Scientist: The target is the ATP-cone domain of the transcriptional repressor NrdR from Pelotomaculum thermopropionicum: LIVVKKDGRREAFHRQKLLQGLIKACQKRPVSTEKLEAIVDGIERELRQTMEPEIKSQYIGELVMERLRKLDEVAYVRFASVYREFRDAES

The starting antibody Fv, numbered sequentially along each chain, is: VH: QVQLQESGPGLVKPSQTLSLTCSFSGFSLSASDMEVGWIRQPSGKGLEWLAHIDWDDSKYYNPSLKSRLTISKDTSKNQVSLKITSVTAADTAVYFCARARFPIDGYDSWGQGTLVTVSS VL: DIQMTQSTSSLSASVGDRVTITCRASQSIYEVFNWYQQKPGKAVKLLIYWANNLHSGVPSRFSGSGSGTDYTLTISSLQQEDFATYFCQQDLSQAETFGQGTKLEIK

Computed backbone of the complex, before any changes:
């Protein structure tokens, strides 16, 4: 599974990188790390089910934002700020 | 430039309430990325985390001390306070306040500390 | 609660030595982990955040590594000013915890 960055660079999907972003957003929030691992697994499954060989990083961020909004509003706000940095400068 | 300064009574008698204040310059407590913690250190011993308050007023306490601790902030004065009730000699320590900032999240600015002695 | 253990309470080394300080968490903490330096008479200083990120203004001879439960602070070439006590900390959980500290003494 290949992730296409905003600037056109391509890299493999890294489950651990996504998980770290979620953990950073949910630091000290009443959200278990087990729940975050399940969210990452669900996103990875959804991406593979699209049958797309390449996925835009922006789409992955949108999937995360959707789930965090339902889970914890503070975590959603924190991830939104980190997500913007990942999209624009690097990933 | 961020600066934190602790202020406290110096000497407190057993069973009284210890009140500490952390005053800030160089940032605002209403900023959405700012958090404050209190840490203490008894003489010759390690660091013990006491409490933490987030920008959204979420509060977290050391579980072994939770019933005795109250953290609060006053954004108009740019201050954070900690109260410890029913103090004993075991509460004698240097008390630090420290700032954490997203996305670093570690305590990246500390006050110099204020010594509080509990003596009968 | 997550317990942080620094198994070495005191360590002696000479200027120029490579020094390694270890810290173990009682459960996986996903690199939500910091190192601090404390010198007598000075404010506590953040060295490393998120296990391996060097904080601004910290000399490049300091580095952090680790994952899961095992974390390491390395000083690649010890300097006279590095005589201090070093604390690890997890801040993953609502109940933050510090290790007991490792006092680094220069021979």
């Amino acid at each position: 599974l290949i992730v296409v960055k905003k600037d056109g660079r391509r890299e493999a999907f890294h489950r651990q990188k996504l998980l770290q972003g979620l953990i950073k957003a949910c630091q000290k929030r009443p959200v278990s790390t087990e729940k975050l691992e399940a969210i990452v697994d669900g996103i990875e499954r959804e991406l593979r089910q699209t049958m797309e060989p390449e996925i835009k990083s922006q789409y992955i961020g949108e999937l995360v934002m959707e789930r965090l909004r339902k889970l914890d509003e503070v975590a959603y706000v924190r991830f939104a700020s980190v997500y913007r940095e990942f999209r624009d400068a690097e990933s | 430039q961020v600066q934190l300064q602790e202020s406290g009574p110096g000497l407190v008698k057993p069973s009284q309430t210890l009140s500490l204040t952390c005053s800030f310059s160089g940032f605002s407590l209403s900023a959405s990325d700012m958090e404050v913690g209190w840490i203490r250190q008894p003489s010759g011993k390690g660091l013990e985390w006491l409490a933490h308050i987030d920008w959204d007023d979420s509060k977290y306490y050391n579980p072994s001390l939770k019933s005795r601790l109250t953290i609060s902030k006053d954004t108009s004065k740019n201050q954070v306070s900690l109260k410890i009730t029913s103090v004993t000699a075991a509460d004698t320590a240097v008390y630090f306040c420290a700032r954490a900032r997203f996305p670093i999240d570690g305590y990246d600015s500390w006050g110099q500390g204020t010594l509080v002695t509990v003596s009968s | 609660d997550i317990q942080m253990t620094q198994s070495t309470s005191s360590l002696s080394a000479s200027v120029g030595d490579r020094v390694t300080i270890t810290c173990r968490a009682s459960q996986s903490i996903y690199e939500v982990f910091n190192w601090y330096q404390q010198k007598p008479g000075k404010a506590v200083k953040l060295l490393i955040y998120w296990a391996n990120n060097l904080h601004s203004g910290v000399p490049s001879r300091f580095s952090g590594s680790g994952s899961g439960t095992d974390y390491t602070l390395t000083i690649s070439s010890l300097q006279q000013e590095d005589f201090a006590t070093y604390f690890c900390q997890q801040d993953l959980s609502q109940a933050e915890t510090f290790g007991q500290g490792t006092k680094l003494e220069i021979k």

Colleague: All the structures and binding outcomes here are computer predictions, not measurements.

Scientist: The first step is light S93N, in CDR-L3. What does it do?

Colleague: The serine only grazes target K28. With asparagine, predicted affinity is essentially unchanged, so the baseline keeps serine. A backbone hydrogen bond to target K28 appears, but seems to add little.

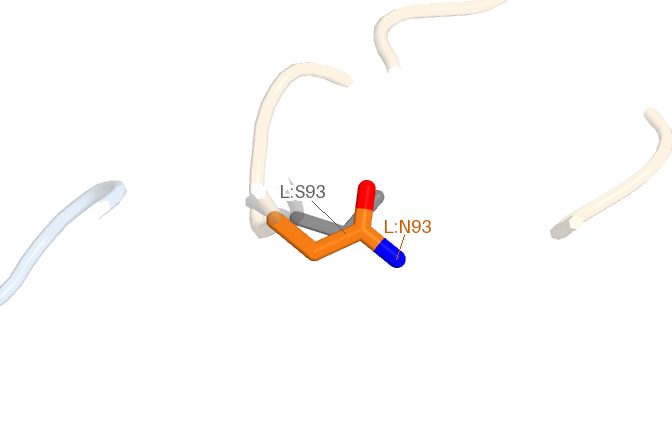
Light S93N, with the old side chain gray and the new one orange; target residues, blue in other close-ups, are too distant to be drawn. Each close-up shows one of several predicted models, with close polar atoms joined by dashes; only those that persist from model to model count as bonds in the text.

Scientist: What about heavy D105M, in CDR-H3?

Colleague: The aspartate rests against target Q27 and forms a salt bridge with target R78. The calculation has no real preference between the two residues, and the baseline stands. Methionine finds no lasting target contact, while target R78 trades its bridge to heavy E35 for one to heavy D54. That rearrangement may offset the loss.

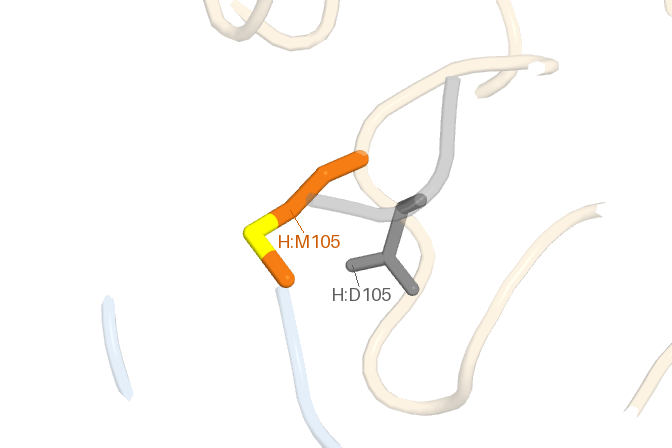
Heavy D105M, with the old binder overlaid on the new pose and no target residue near enough to draw.

Scientist: And heavy P103Y, in the same loop?

Colleague: The proline just brushes target K24. Predicted affinity falls steeply with tyrosine, and the variant has no reliable bound structure. So slight a contact hardly explains that. Proline may hold the loop in shape, or tyrosine may be too large to fit.

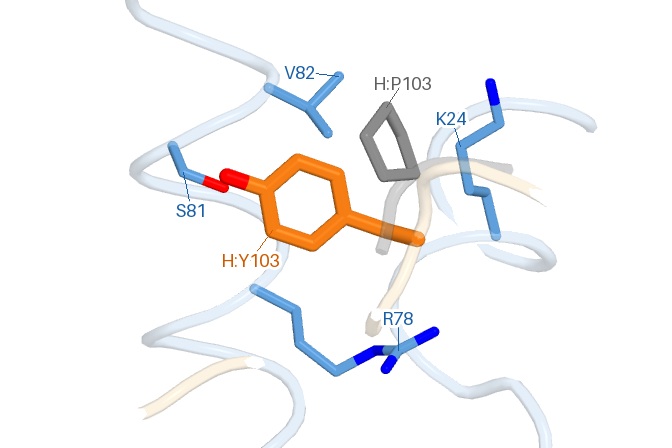
Heavy P103Y, overlaid on the earlier design's pose, with target K24, R78, S81 and V82.

Scientist: How does the neighboring substitution, heavy F102Q, fare?

Colleague: The phenylalanine lies against target K24, R78 and V82, all in helices. The glutamine variant is predicted to bind more weakly. Its placement is uncertain, but a ring probably suits this patch better than a polar amide, since the long stems of lysine and arginine offer nonpolar surface alongside the valine.

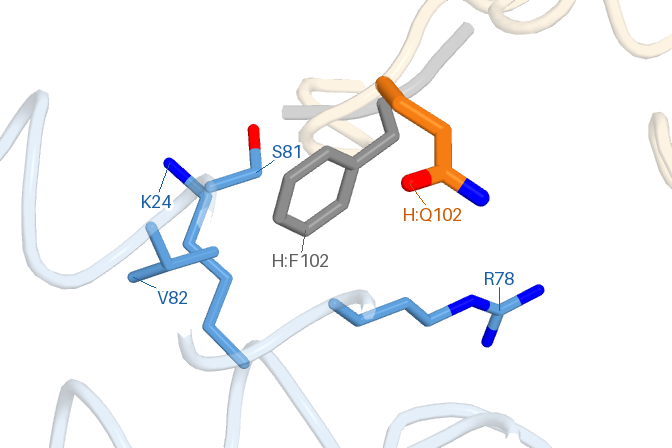
Heavy F102Q, with target K24, R78, S81 and V82.

Scientist: Over in CDR-L1, what happens with light Y30N?

Colleague: The tyrosine sits against target L19, I23 and T33 and hydrogen-bonds to target E37. Asparagine is strongly disfavored by the calculation, and no dependable pose emerges. It can form hydrogen bonds, but is probably too short to cover the hydrophobic patch and reach the glutamate.

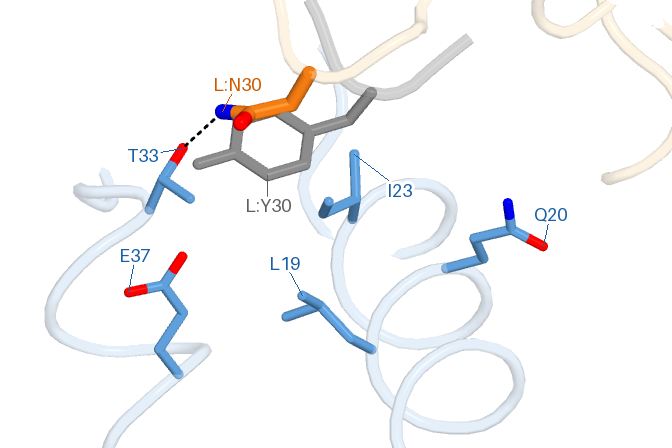
Light Y30N, with target L19, Q20, I23, T33 and E37.

Scientist: And light Y30R?

Colleague: This replaces the same ring and its bond to target E37. Predicted affinity falls sharply, so tyrosine stays. There is no trustworthy structure to inspect. Arginine could in principle pair with the glutamate, so length and a complementary charge seem a poor substitute for aromatic packing here.

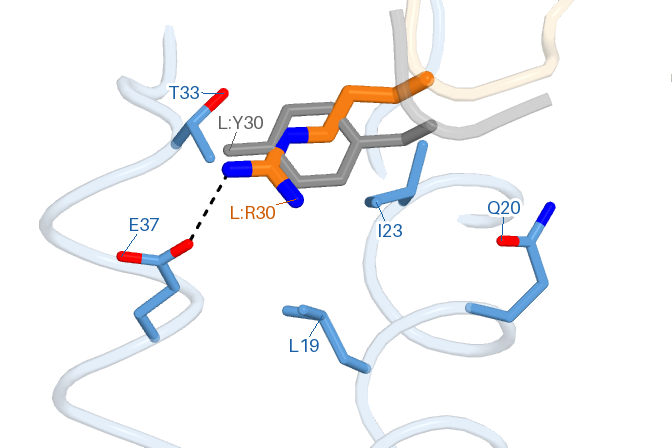
Light Y30R, with target L19, Q20, I23, T33 and E37.

Scientist: What does heavy D54Y do in CDR-H2?

Colleague: The aspartate forms a salt bridge with R29, in a target loop. Predicted affinity rises with tyrosine, and this variant becomes the baseline. The ring lies against target R29 and V74, suggesting that covering this surface is worth more than the charge pair.

Other contacts shift too. Target K28 gains a salt bridge with heavy E35 and a backbone hydrogen bond with heavy D105, while losing its packing with heavy Y60 and its hydrogen bond with light Q94. Light W50 gains a hydrogen bond to target Q27.

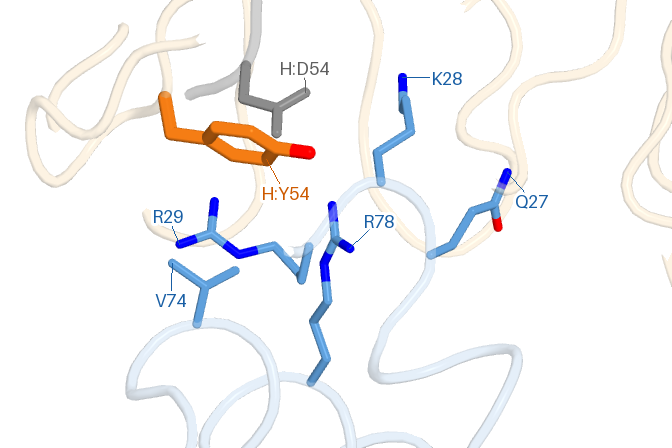
Heavy D54Y, with target Q27, K28, R29, V74 and R78.

Scientist: From that baseline, how does heavy Y54V compare?

Colleague: It removes the ring that covers target R29 and V74. Predicted affinity holds about level, and tyrosine is retained. Valine hardly reaches target R29, but heavy D56 now forms a salt bridge with that arginine and touches target V74. A smaller nonpolar residue seems adequate, perhaps because its neighbor compensates.

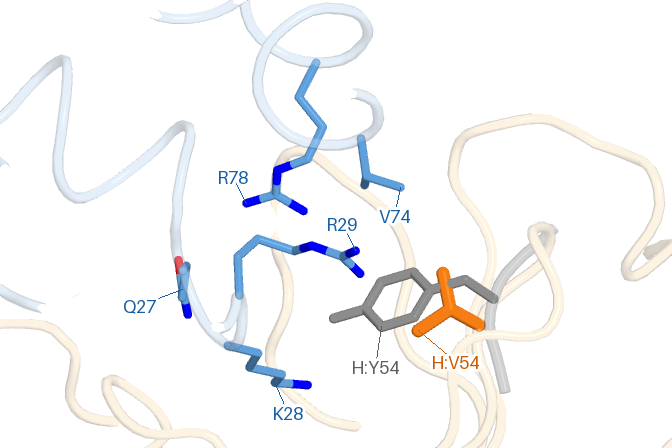
Heavy Y54V, with target Q27, K28, R29, V74 and R78.

Scientist: Back in CDR-H3, what about heavy F102V?

Colleague: This is the phenylalanine that spans target K24, R78 and V82. With valine, the antibody is predicted to bind far more weakly and cannot be placed with confidence. Taken with the glutamine result, this suggests that the site needs a large, flat side chain, and that hydrophobicity alone is insufficient.

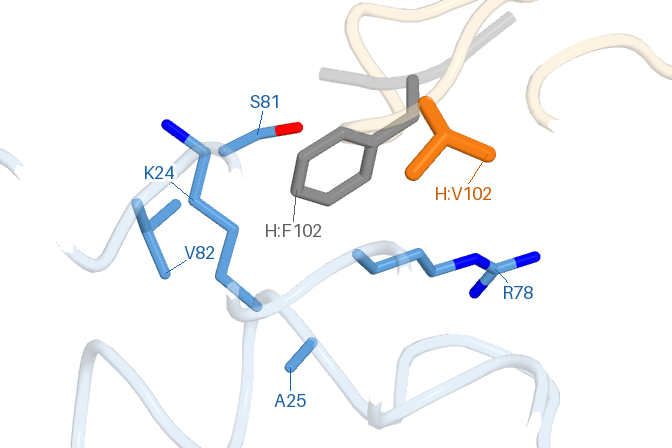
Heavy F102V, with target K24, A25, R78, S81 and V82.

Scientist: The next step is light F33L, in CDR-L1. How does it come out?

Colleague: This phenylalanine has no persistent contact with the target. Leucine is favored by the calculation and joins heavy Y54 in the baseline. It makes no steady target contact either, although heavy D105 now packs against target K28. The contacts leave the gain largely unexplained; leucine may subtly change how the binding loops sit.

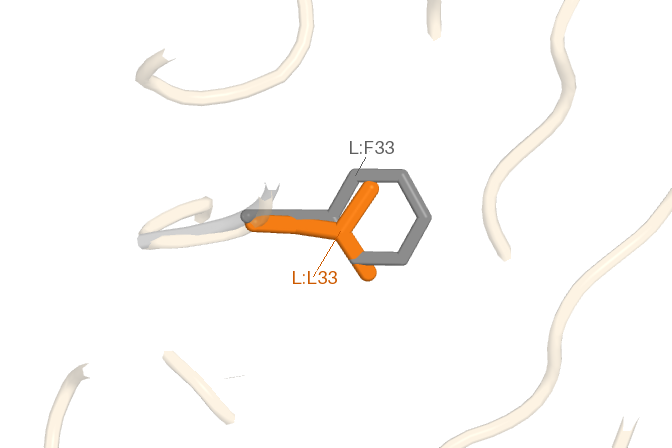
Light F33L, with no target residue close enough to be shown.

Scientist: What does light S93T change?

Colleague: The serine still makes only glancing contact with target K28. Threonine is predicted to bind about equally well, leaving the baseline as it is. Its contact is just as marginal, and heavy D105 loses its packing against that lysine. As with asparagine, the side chain here appears to matter little.

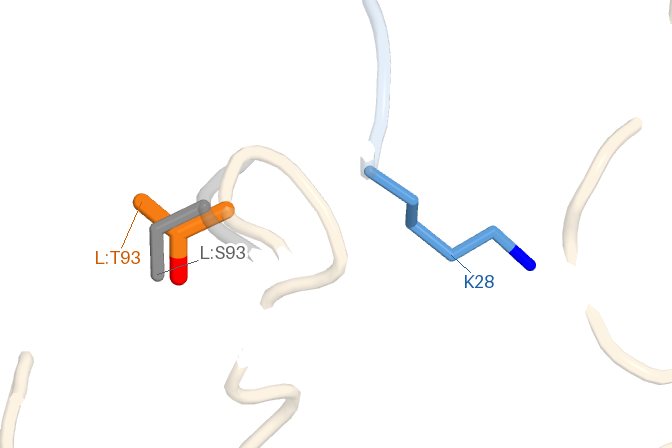
Light S93T, with target K28.

Scientist: What if heavy Y54D puts the aspartate back?

Colleague: That gives up the tyrosine's packing against target R29 and V74, now with light L33 present. Predicted affinity falls a long way. The salt bridge to target R29 returns, as does a hydrogen bond from heavy Y60 to that arginine, but heavy D105 loses its hold on target K28. The restored polar contacts apparently cannot make up for what is lost.

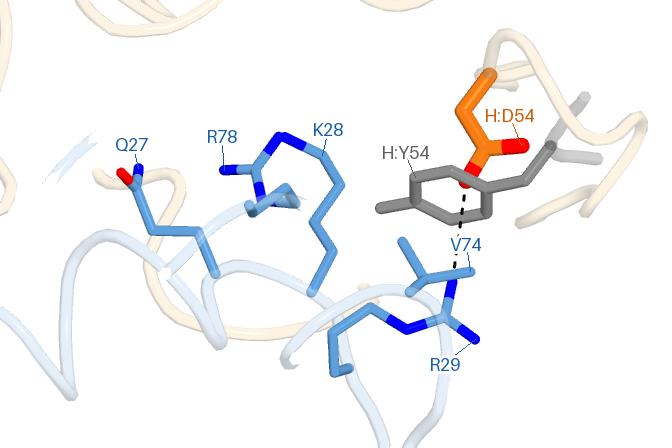
Heavy Y54D, with target Q27, K28, R29, V74 and R78.

Scientist: And a neutral polar residue there, heavy Y54Q?

Colleague: Again the ring against target R29 and V74 is replaced. The calculation strongly disfavors glutamine, so tyrosine remains. Glutamine hydrogen-bonds to target R29 and new salt bridges form elsewhere, but heavy W55 loses its packing with target V77, and heavy F102 with target K24. Since valine is tolerated while aspartate and glutamine are not, nonpolar character is probably what counts at this position.

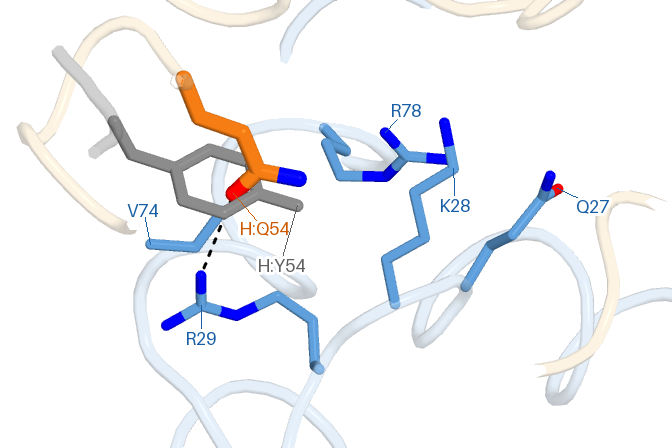
Heavy Y54Q, with target Q27, K28, R29, V74 and R78.

Scientist: Further along CDR-H2, how does heavy S58A do?

Colleague: The serine hydrogen-bonds to target R29. The alanine variant is predicted to bind much more weakly, with no convincing bound arrangement. Alanine lacks only the hydroxyl, so that group likely matters, perhaps by positioning the arginine against the antibody loop.

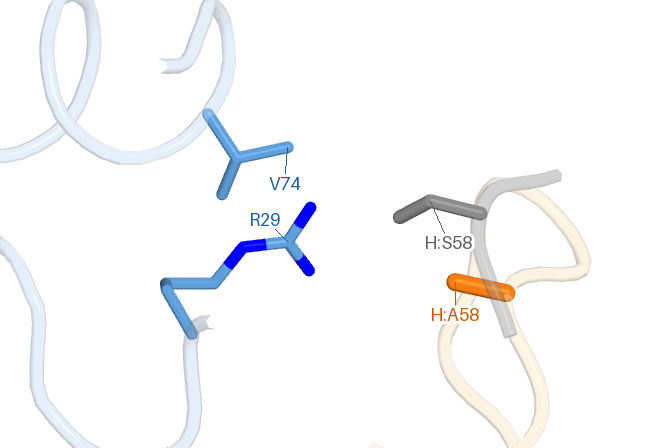
Heavy S58A, with target R29 and V74.

Scientist: What about light L92F, in CDR-L3?

Colleague: The leucine touches target T33, and its backbone hydrogen-bonds to the backbone of target K28. Phenylalanine brings a large fall in predicted affinity, and leucine is kept. The new contacts are too uncertain to describe. A bulkier ring may crowd the site and pull the paired backbones apart.

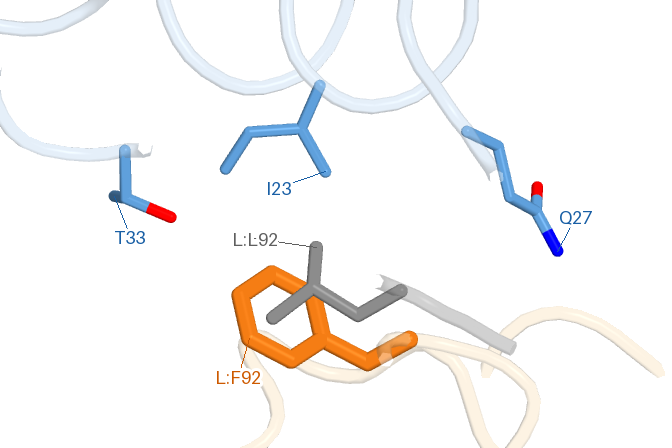
Light L92F, with target I23, Q27 and T33.

Scientist: And heavy D105G, in CDR-H3?

Colleague: In this baseline, the aspartate lies against target Q27 and K28, with a backbone hydrogen bond to that lysine and a salt bridge to target R78. The glycine variant is predicted to bind more tightly and becomes the baseline.

Glycine itself only skims target Q27. However, heavy F102 gains contact with target A25, light Y30 adds a backbone hydrogen bond to target Q20, and light W50 exchanges packing on target I23 for target Q27. Removing the side chain may let these aromatic residues settle better. That would fit the lack of gain with bulky methionine, although that comparison uses an earlier baseline.

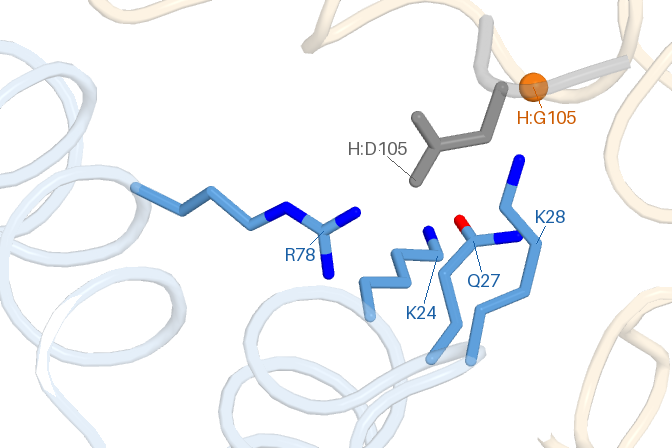
Heavy D105G, with target K24, Q27, K28 and R78.

Scientist: Which design ranks highest overall?

Colleague: The one carrying heavy D54Y, light F33L and heavy D105G, which is predicted to bind far more tightly than the start and has a confidently modelled interface: VH: QVQLQESGPGLVKPSQTLSLTCSFSGFSLSASDMEVGWIRQPSGKGLEWLAHIYWDDSKYYNPSLKSRLTISKDTSKNQVSLKITSVTAADTAVYFCARARFPIGGYDSWGQGTLVTVSS VL: DIQMTQSTSSLSASVGDRVTITCRASQSIYEVLNWYQQKPGKAVKLLIYWANNLHSGVPSRFSGSGSGTDYTLTISSLQQEDFATYFCQQDLSQAETFGQGTKLEIK

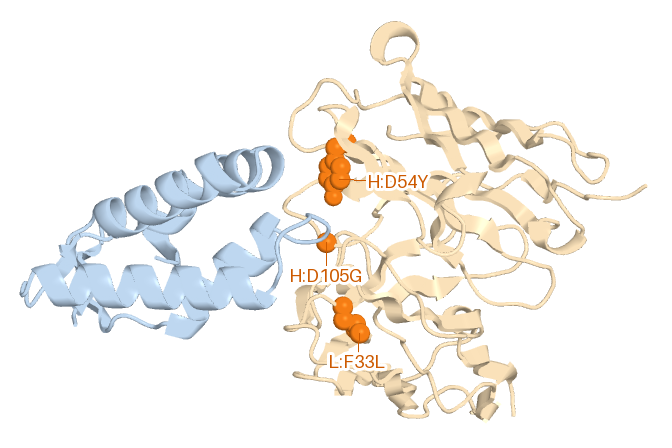
The whole final complex, with the target pale blue, the antibody pale orange and the side chains that differ from the start as orange spheres.

Scientist: So what does this target want from a binder?

Colleague: The predictions favor polar contacts to the target loop around Q27, K28 and R29, with aromatic packing on the nearby helices. Light W50 and D91 hydrogen-bond to target Q27. Target K28 takes a salt bridge from heavy E35 and a backbone bond from light L92, while target R29 hydrogen-bonds with heavy S58.

Around that loop, they favor rings at heavy F102, against target K24, A25, R78 and V82, and at light Y30, against target I23 and T33 with a bond to target E37. Heavy position 54 does best with tyrosine or valine, beside heavy W55 on target V74 and V77. Heavy P103, heavy G105 and light L33 are preferred despite little or no direct contact, probably for the loop shapes they allow, whereas light position 93 accepts several small polar residues.

The calculation argues against replacing the rings at heavy 102 and light 30, putting aspartate or glutamine at heavy 54, removing the hydroxyl at heavy 58, or adding aromatic bulk at heavy 103 or light 92. Although the target site is rich in lysine and arginine, the favored design gives up acidic side chains at heavy 54 and 105, so fit appears to count for more than extra salt bridges.